# Mutating a minibinder against an Enterococcus PTS EIIB protein

The target was a PTS EIIB type-3 domain-containing protein from Enterococcus.

Target sequence: MKKVLWIYSLNVADGGGPIGYAVNTVGILTKERQAKLQGELGPAISLQFISYDITSKAVPAADLIIFNDRDAIYLSEAVKKNGLAISYRDLLIGNEEKIIQMIKAFFELPKN

Starting minibinder: SDEKILERIIKKWQEKFKKTTDPVEIDRLVALMGYEIAGAIPSIKLIEVTDPLGTRYDEKTNTIYVDVDALKNN

The predicted pose of the binder on its target:
């Protein structure tokens, strides 16, 4: 089973609360949408949504890390090395089919 | 429920996002969506900011930060 972590928001330790892109976070995290995405990925891929603290030295343990392309400038190269940037517009329009195919392609699973 | 209200709002705004590729317009629409979500879901707090990260949501404090600079040119 492959583990996919999706960084849905970034936390900035500057005296305020954690910070991320509201649309991406709210739209992706509804229970219904999370269940749909997991169902379409199938049993071979485990998908988990996480918030990432940009002051952290830790690299999350996963086979693939997904992030919003607008967040790339805040992420270390170690996080991005096995990462997949998703277009902000694709996230906002809910282009879930494209995102699913990008994940499957990363793991060299059969294409539709 | 709050999740059903949220999903309904998100689906509405997805149709608006499909009509533009302009980053300035996208940022304006994201800010407006933030106001609509916070207005519709009483448990969500709203704080207006001039933050370079733009409009965002903090799940730990259940707060939407709305970038008011995104609204000034429209």
């Amino acid at each position: 089973m492959k583990k996919v972590l999706w960084i849905y928001s970034l936390n900035v330790a500057d005296g305020g609360g954690p910070i991320g892109y509201a649309v991406n976070t709210v739209g992706i995290l509804t229970k219904e949408r999370q269940a749909k995405l997991q169902g379409e990925l199938g049993p071979a891929i485990s998908l988990q949504f996480i918030s990432y603290d940009i002051t952290s030295k830790a690299v999350p343990a996963a086979d693939l890390i997904i992030f919003n392309d607008r967040d790339a400038i805040y992420l270390s190269e170690a996080v991005k090395k096995n990462g997949l940037a998703i277009s902000y517009r694709d996230l906002l329009i809910g282009n879930e089919e494209k995102i699913i195919q990008m994940i499957k392609a990363f793991f060299e699973l059969p294409k539709n | 429920s709050d999740e059903k209200i949220l999903e309904r709002i998100i689906k509405k705004w997805q149709e608006k996002f499909k009509k533009t590729t302009d980053p300035v317009e996208i940022d304006r629409l994201v800010a407006l969506m933030g106001y609509e979500i916070a207005g519709a879901i009483p448990s969500i707090k709203l704080i207006e900011v001039t933050d370079p990260l733009g409009t965002r949501y903090d799940e730990k404090t259940n707060t939407i930060y709305v970038d008011v600079d995104a609204l000034k040119n429209n």

All structures and effects on binding described here were computed, and none was measured.

## The binder's loops and their flanking residues

The variant with T20W, L53Y, R56Q and K60Y came out behind the starting design in the prediction. In the loop after helix 1, binder Trp20 lacked threonine's backbone hydrogen bond with target Arg89. Binder Tyr53 lay against target Tyr74 instead of Ile19, while binder Gln56 gained hydrogen bonds to the backbone of target Ile19 and Ala22. Those gains apparently did not offset the losses.

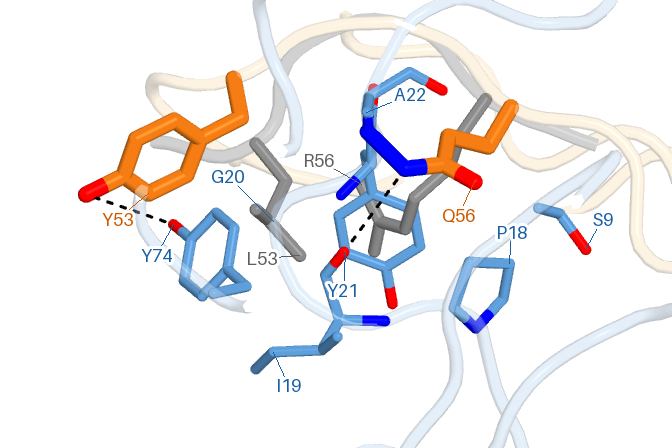
R56Q and L53Y near target Ile19, Ala22 and Tyr74, with old side chains gray, new ones orange and target residues blue. Each close-up shows one of several predicted models, with close polar atoms joined by dashes; only those that persist from model to model count as bonds in the text.

L6E, P23M, D58P and K60E together were expected to make a weaker binder. In helix 1, binder Leu6 had rested on target Val26 and Thr30, a largely nonpolar spot that the charged glutamate left. Binder Pro58 gave up aspartate's contact with target Pro18, although binder Met23 reached target Tyr88.

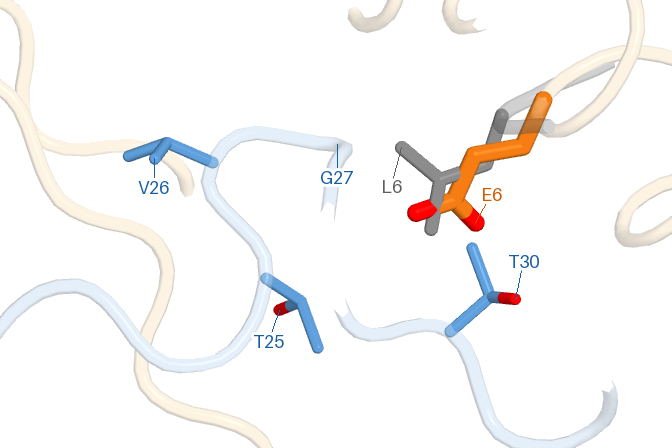
L6E beside target Val26 and Thr30.

With E3D, M33Q, P52D and L53S, the variant came out ahead in the prediction and became the working design. The binder's loop residue Ser53 kept leucine's contact with target Ile19 and added a hydrogen bond to the backbone of target Gly20, which a leucine side chain cannot make. Binder Asp3 settled against target Thr30, and binder Gln33 against target Val26. No mutation could be credited alone.

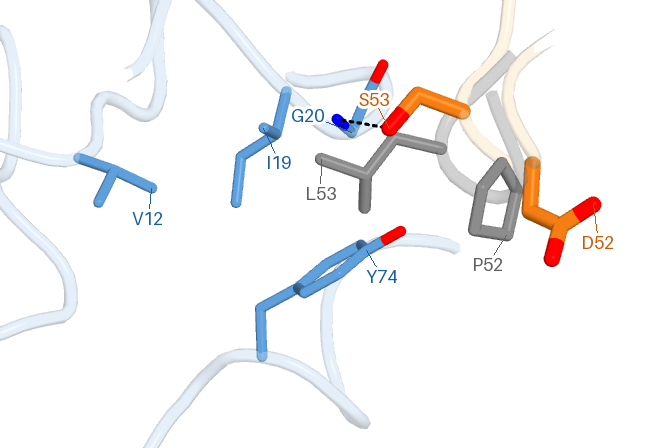
L53S and P52D near target Ile19, Gly20 and Tyr74.

## The helices and strand 2

K4A left the prediction about level and was not kept. Neither lysine nor alanine at this helix 1 position held a steady contact with the target. Binder Tyr57 and Ile64 lost contact with target Val26, at no evident cost.

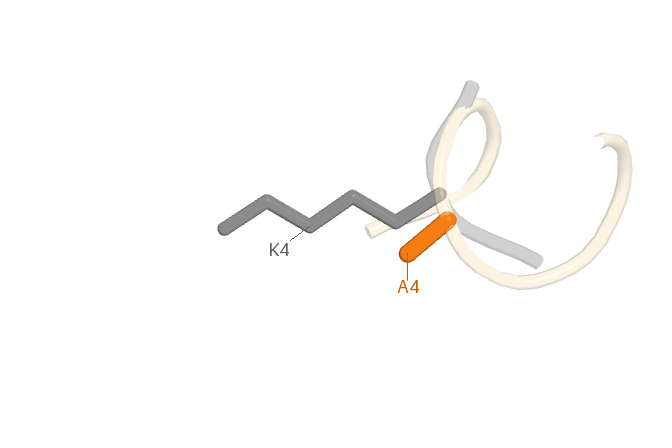
K4A, with no target residue close enough to be drawn.

A variant carrying L6Y, Q14I, V30I and Q33M came out far behind in the prediction. It could not be placed reliably on the target, so its contacts were unknown. In the working design, binder Leu6 touched target Thr30, binder Gln14 met target Ile93 and Gly94, and binder Val30 met target Leu92. Larger or differently branched side chains may have fitted these spots poorly.

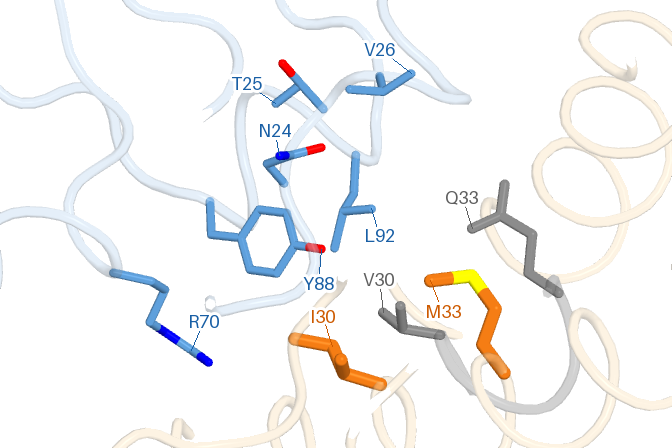
V30I and Q33M near target Val26, Tyr88 and Leu92.

The combination of I10L, D27V, S53Q and Y57Q was expected to be a much weaker binder. No dependable bound arrangement emerged. Valine could not preserve the salt bridge from binder Asp27 to target Arg70, and glutamine removed the ring that binder Tyr57, in strand 2, had laid over target Val26 and Gly27. Either loss could have contributed.

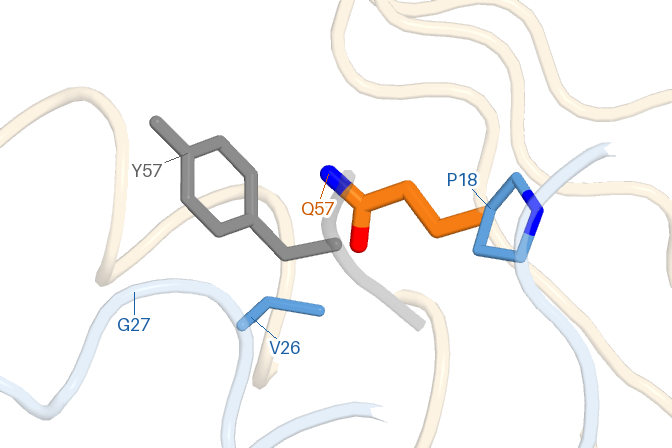
Y57Q near target Val26 and Gly27, with the variant laid onto the earlier design's pose.

F17L, S53T, G54A and E59N put the variant behind in the prediction. Binder Leu17 still met target Leu92 and gained a backbone hydrogen bond with target Arg89. However, binder Thr53 lost serine's hold on target Ile19 and Gly20, and binder Asn59 lost glutamate's hydrogen bond to target Tyr8. The salt bridge to target Arg70 also disappeared, so the cost may have been spread across the interface.

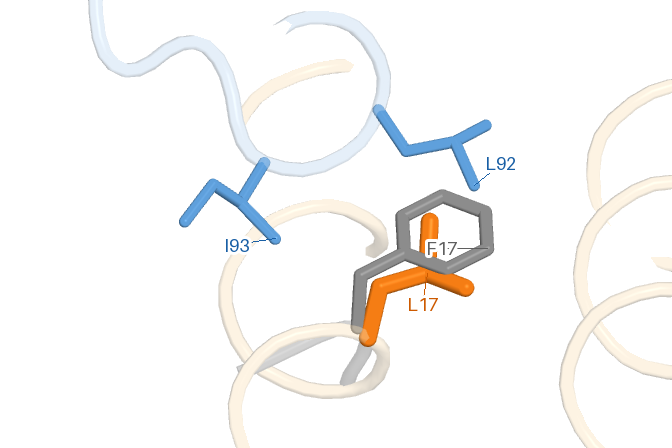
F17L beside target Leu92 and Ile93.

The prediction for K18W, Y57T, D58S and E59F fell far behind the working design. The variant's position on the target was unresolved. It had replaced consecutive binder residues that touched target Val26, Pro18 and Tyr8, and phenylalanine could not supply the side-chain hydrogen bond of binder Glu59. Binder Lys18, which had lain along target Ile93, had also given way to a bulky ring.

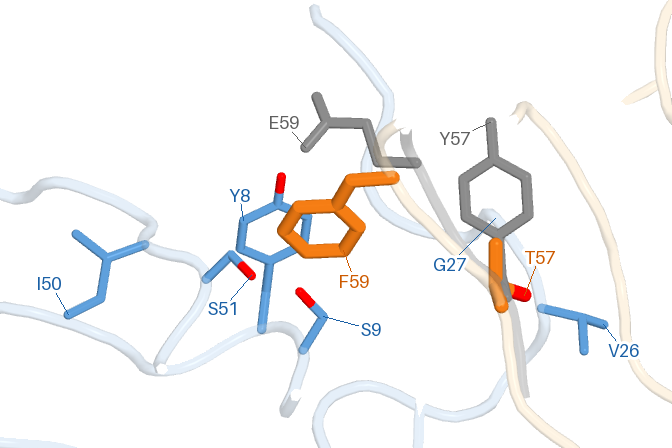
Y57T and E59F near target Tyr8, Val26 and Gly27, with the variant overlaid on the earlier design's pose.

D27E came out roughly even in the prediction and was not carried forward. The longer acid in binder helix 2 kept the salt bridge to target Arg70 and added a hydrogen bond to target Tyr88. Meanwhile, binder Val30 left target Leu92 and binder Ser53 lost its bond to target Gly20. These changes may have cancelled out.

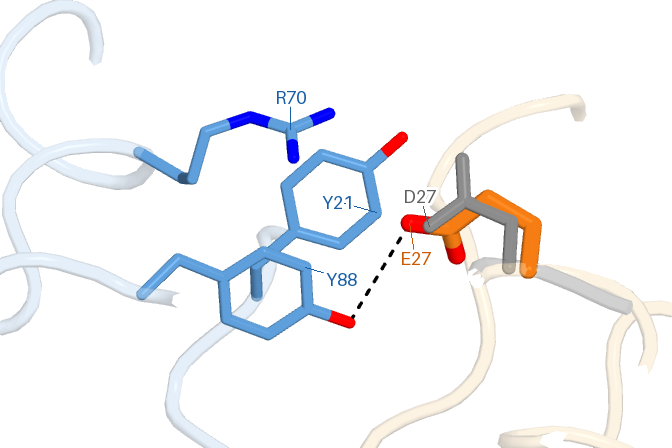
D27E beside target Arg70 and Tyr88.

Together, D3N, F17W, V30L and Y57I were expected to give a much weaker binder. Binder Asn3 lost aspartate's contact with target Thr30, and binder Leu30 met target Tyr88 instead of Leu92. Binder Ile57 kept target Val26 but exchanged Gly27 for Asn24, and the bond from binder Ser53 to target Gly20 vanished. Binder Trp17 covered both Leu92 and Ile93 on the target, so wider coverage there was not enough.

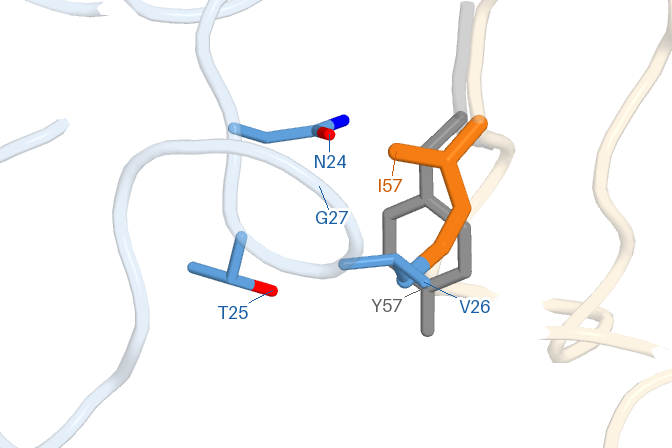
Y57I near target Asn24, Val26 and Gly27.

L6N, Q14T, I26V and S53E left the variant far behind in the prediction. With no trustworthy complex, the cause stayed uncertain. Shorter polar residues at binder positions 6 and 14 offered less surface to target Thr30 and Ile93. Binder Glu53 brought a long, charged side chain to where serine had nestled against target Ile19 and Gly20.

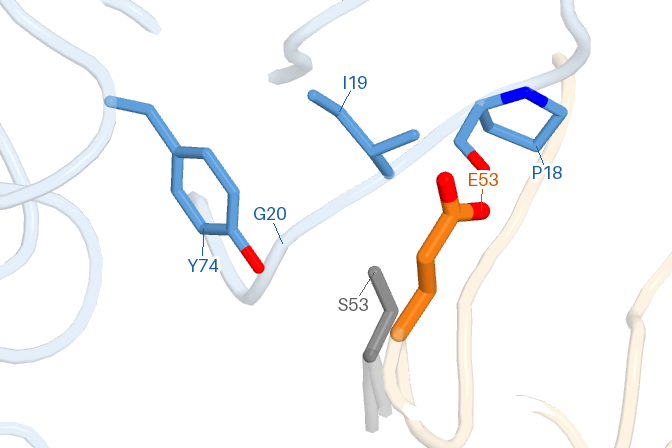
S53E near target Ile19 and Gly20, with the variant set onto the earlier design's pose.

## Helix 1 and its neighbours

D3E, which restored the starting residue, was expected to bind about equally well and was not adopted. Where binder Asp3 had touched target Thr30, glutamate reached target Lys31 and hydrogen-bonded to its backbone. Binder Glu7 lost its bond to target Thr30. Either acid seemed to serve, suggesting that E3D had contributed little to the earlier gain.

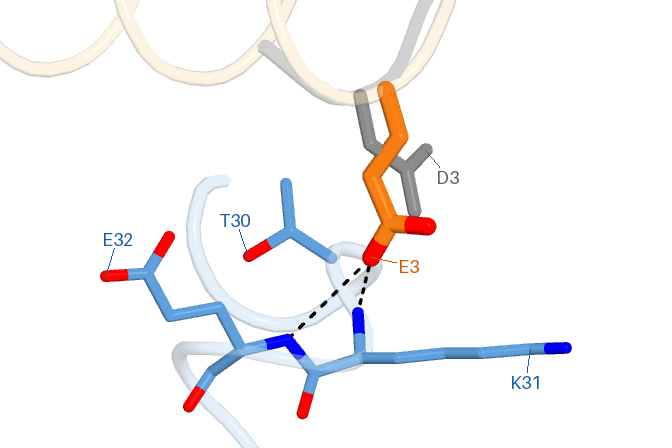
D3E beside target Thr30, Lys31 and Glu32.

The variant with L6A, G34H, G39A and D67N was expected to be a stronger binder and became the working design. Binder Ala6 gave up leucine's contact with target Thr30 and only grazed target Val26, while the other new residues made no steady contact. Elsewhere, binder Ile10 met target Gly27, and binder Phe17 and Ile26 engaged target Arg89. The helices may have seated better, as replacing glycine often stabilizes a helix, but the mutated residues' own contacts did not explain the gain.

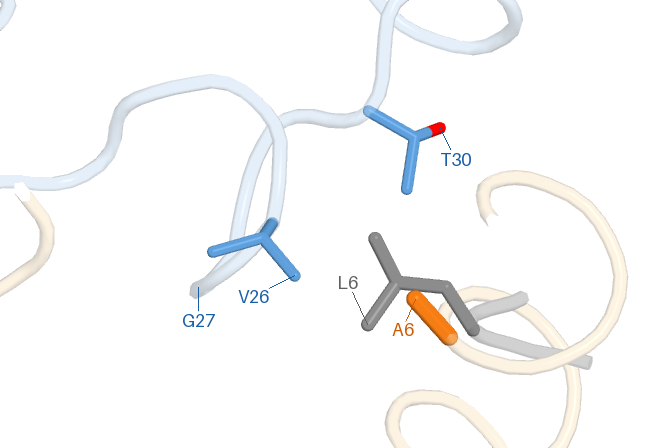
L6A near target Val26, Gly27 and Thr30.

D3V, I10V, T21Q and P23K made little difference to the prediction, and the working design stayed unchanged. Binder Val10 touched target Thr25 and Ile28 in place of Gly27, and binder Gln21 kept threonine's contact with target Arg89. Binder Glu7 lost its salt bridge to target Arg33, which was apparently tolerable in this combination.

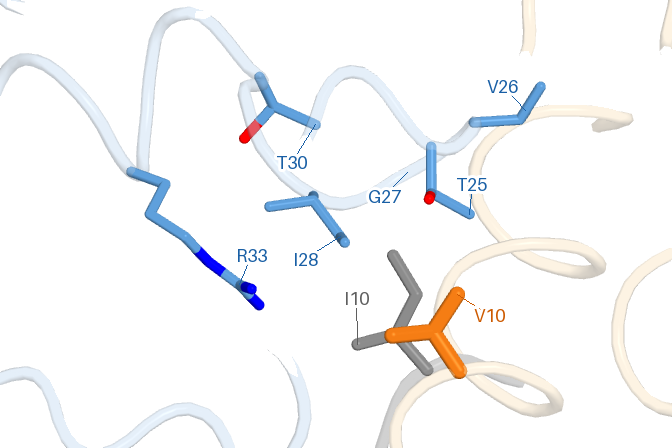
I10V near target Thr25, Gly27 and Ile28.

With Q14L, F17W, I41L and E59D, the variant was expected to be a far weaker binder. Binder Leu14 still touched target Ile93, binder Trp17 added Ile93 to phenylalanine's contacts, and binder Asp59 kept the hydrogen bond to target Tyr8. Binder Lys18 lost target Ile93, perhaps crowded out by the larger ring. These modest changes did not account for so large a drop.

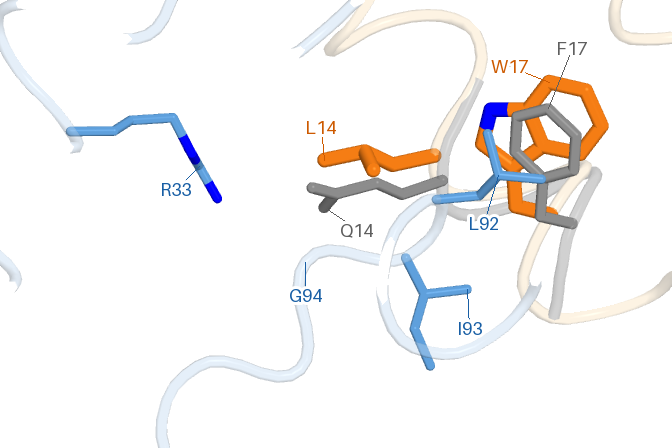
F17W and Q14L beside target Leu92 and Ile93.

Q14V, F17V, T55Y and Y57L came out far behind in the prediction. The binder shifted on the target. Binder Val17 lacked phenylalanine's backbone bond with target Arg89, and binder Leu57 lost tyrosine's hold on target Asn24 and Val26. Binder Tyr55 gained target Tyr21 and Tyr88, but binder Ser53 left target Ile19. The native rings at binder positions 17 and 57 may have helped fix the orientation.

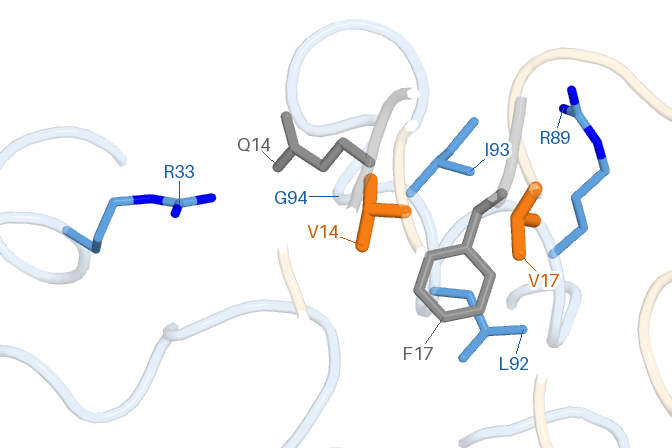
F17V and Q14V near target Arg89, Leu92 and Ile93.

A much weaker binder was expected from D3Y, E7K, F17S and R56F. The modelling found no convincing placement. Binder Glu7 had bonded to target Thr30 and paired with target Arg33, which lysine would tend to repel. Binder Ser17 offered little nonpolar surface to target Leu92, and binder Phe56 lacked the hydrogen-bond donors of arginine, which had bonded to the backbone of target Pro18.

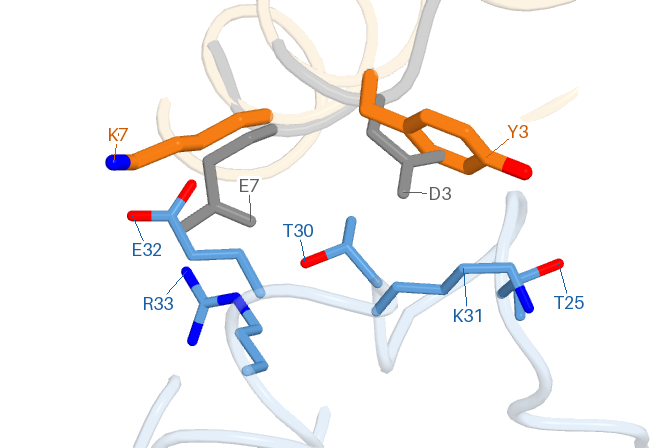
E7K and D3Y near target Thr30 and Arg33, with the variant superimposed on the earlier design's pose.

## Contacts around target Gly20 and Arg89

K4L, I26S, D52Y and S53A together fell behind in the prediction. Binder Ala53 still touched target Ile19 but, lacking a hydroxyl, lost the bond to target Gly20. Binder Tyr52 leaned on target Tyr74 without the backbone hydrogen bond that aspartate had made. In helix 2, binder Ser26 gave up isoleucine's contacts with target Tyr88 and Arg89, so both regions plausibly contributed.

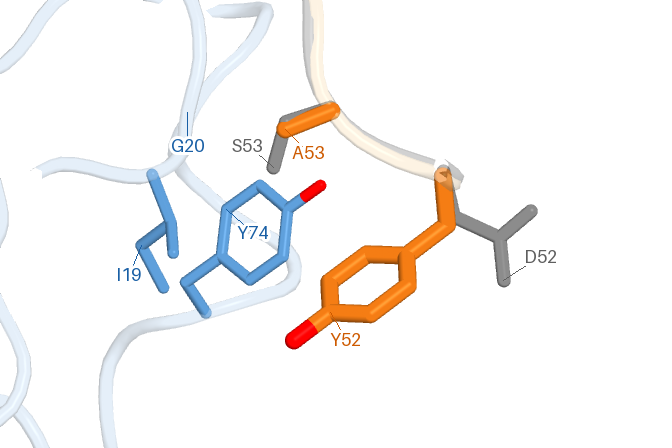
S53A and D52Y near target Ile19, Gly20 and Tyr74.

T21E came out ahead in the prediction and was kept. Like threonine, the glutamate in this binder loop lay against target Arg89. Its negative charge may have suited the arginine, although no salt bridge appeared. Farther away, binder Asp3 gained hydrogen bonds to the backbone of target Lys31 and Glu32, suggesting a small adjustment of helix 1.

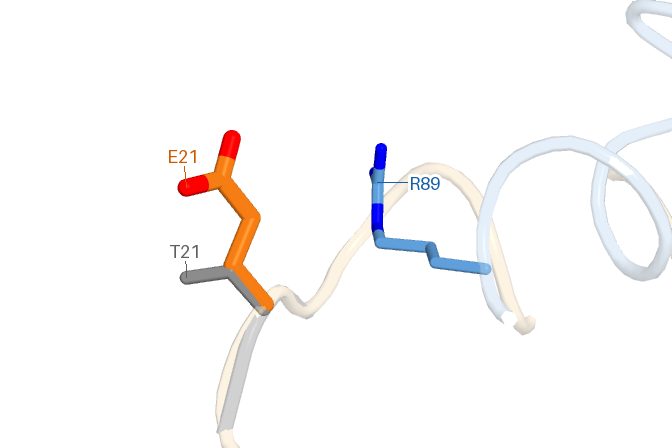
T21E beside target Arg89.

## The resulting design

The T21E variant was the best overall, with a confidently modelled interface, and was expected to be a far stronger binder than the starting design. It carried E3D, L6A, T21E, M33Q, G34H, G39A, P52D, L53S and D67N.

Final sequence: SDDKIAERIIKKWQEKFKKTEDPVEIDRLVALQHYEIAAAIPSIKLIEVTDDSGTRYDEKTNTIYVNVDALKNN

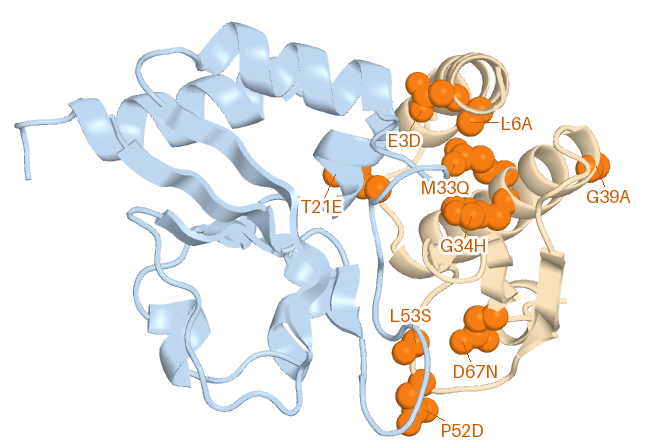
The whole final complex, with the target pale blue, the binder pale orange and side chains that differ from the start as orange spheres.

## What the target favored

The predictions favored acidic binder residues facing the target's arginines: Glu21 beside Arg89, either aspartate or glutamate at position 27 opposite Arg70, and Glu7 near Arg33, though that last salt bridge could be lost. Single mutations supported only the first two, and most other preferences were inferred from combined changes.

Against target Leu92 and Ile93, the predictions favored keeping binder Gln14, Phe17, Lys18 and Val30, with binder Ile26 against target Arg89. Around target Val26, they favored the ring of binder Tyr57 and accepted a small Ala6. Along the target loop from Pro18 to Ala22, they favored side chains able to bond to its backbone, namely a small Ser53 and a long Arg56 on the binder. Binder Glu59 supplied a hydrogen bond to target Tyr8.

Every variant that replaced binder Gln14, Phe17, Tyr57, Glu59 or, once introduced, Ser53 came out behind. The predictions therefore argued against changing those residues, removing the acid at binder position 27, or adding bulk merely to cover more of the target.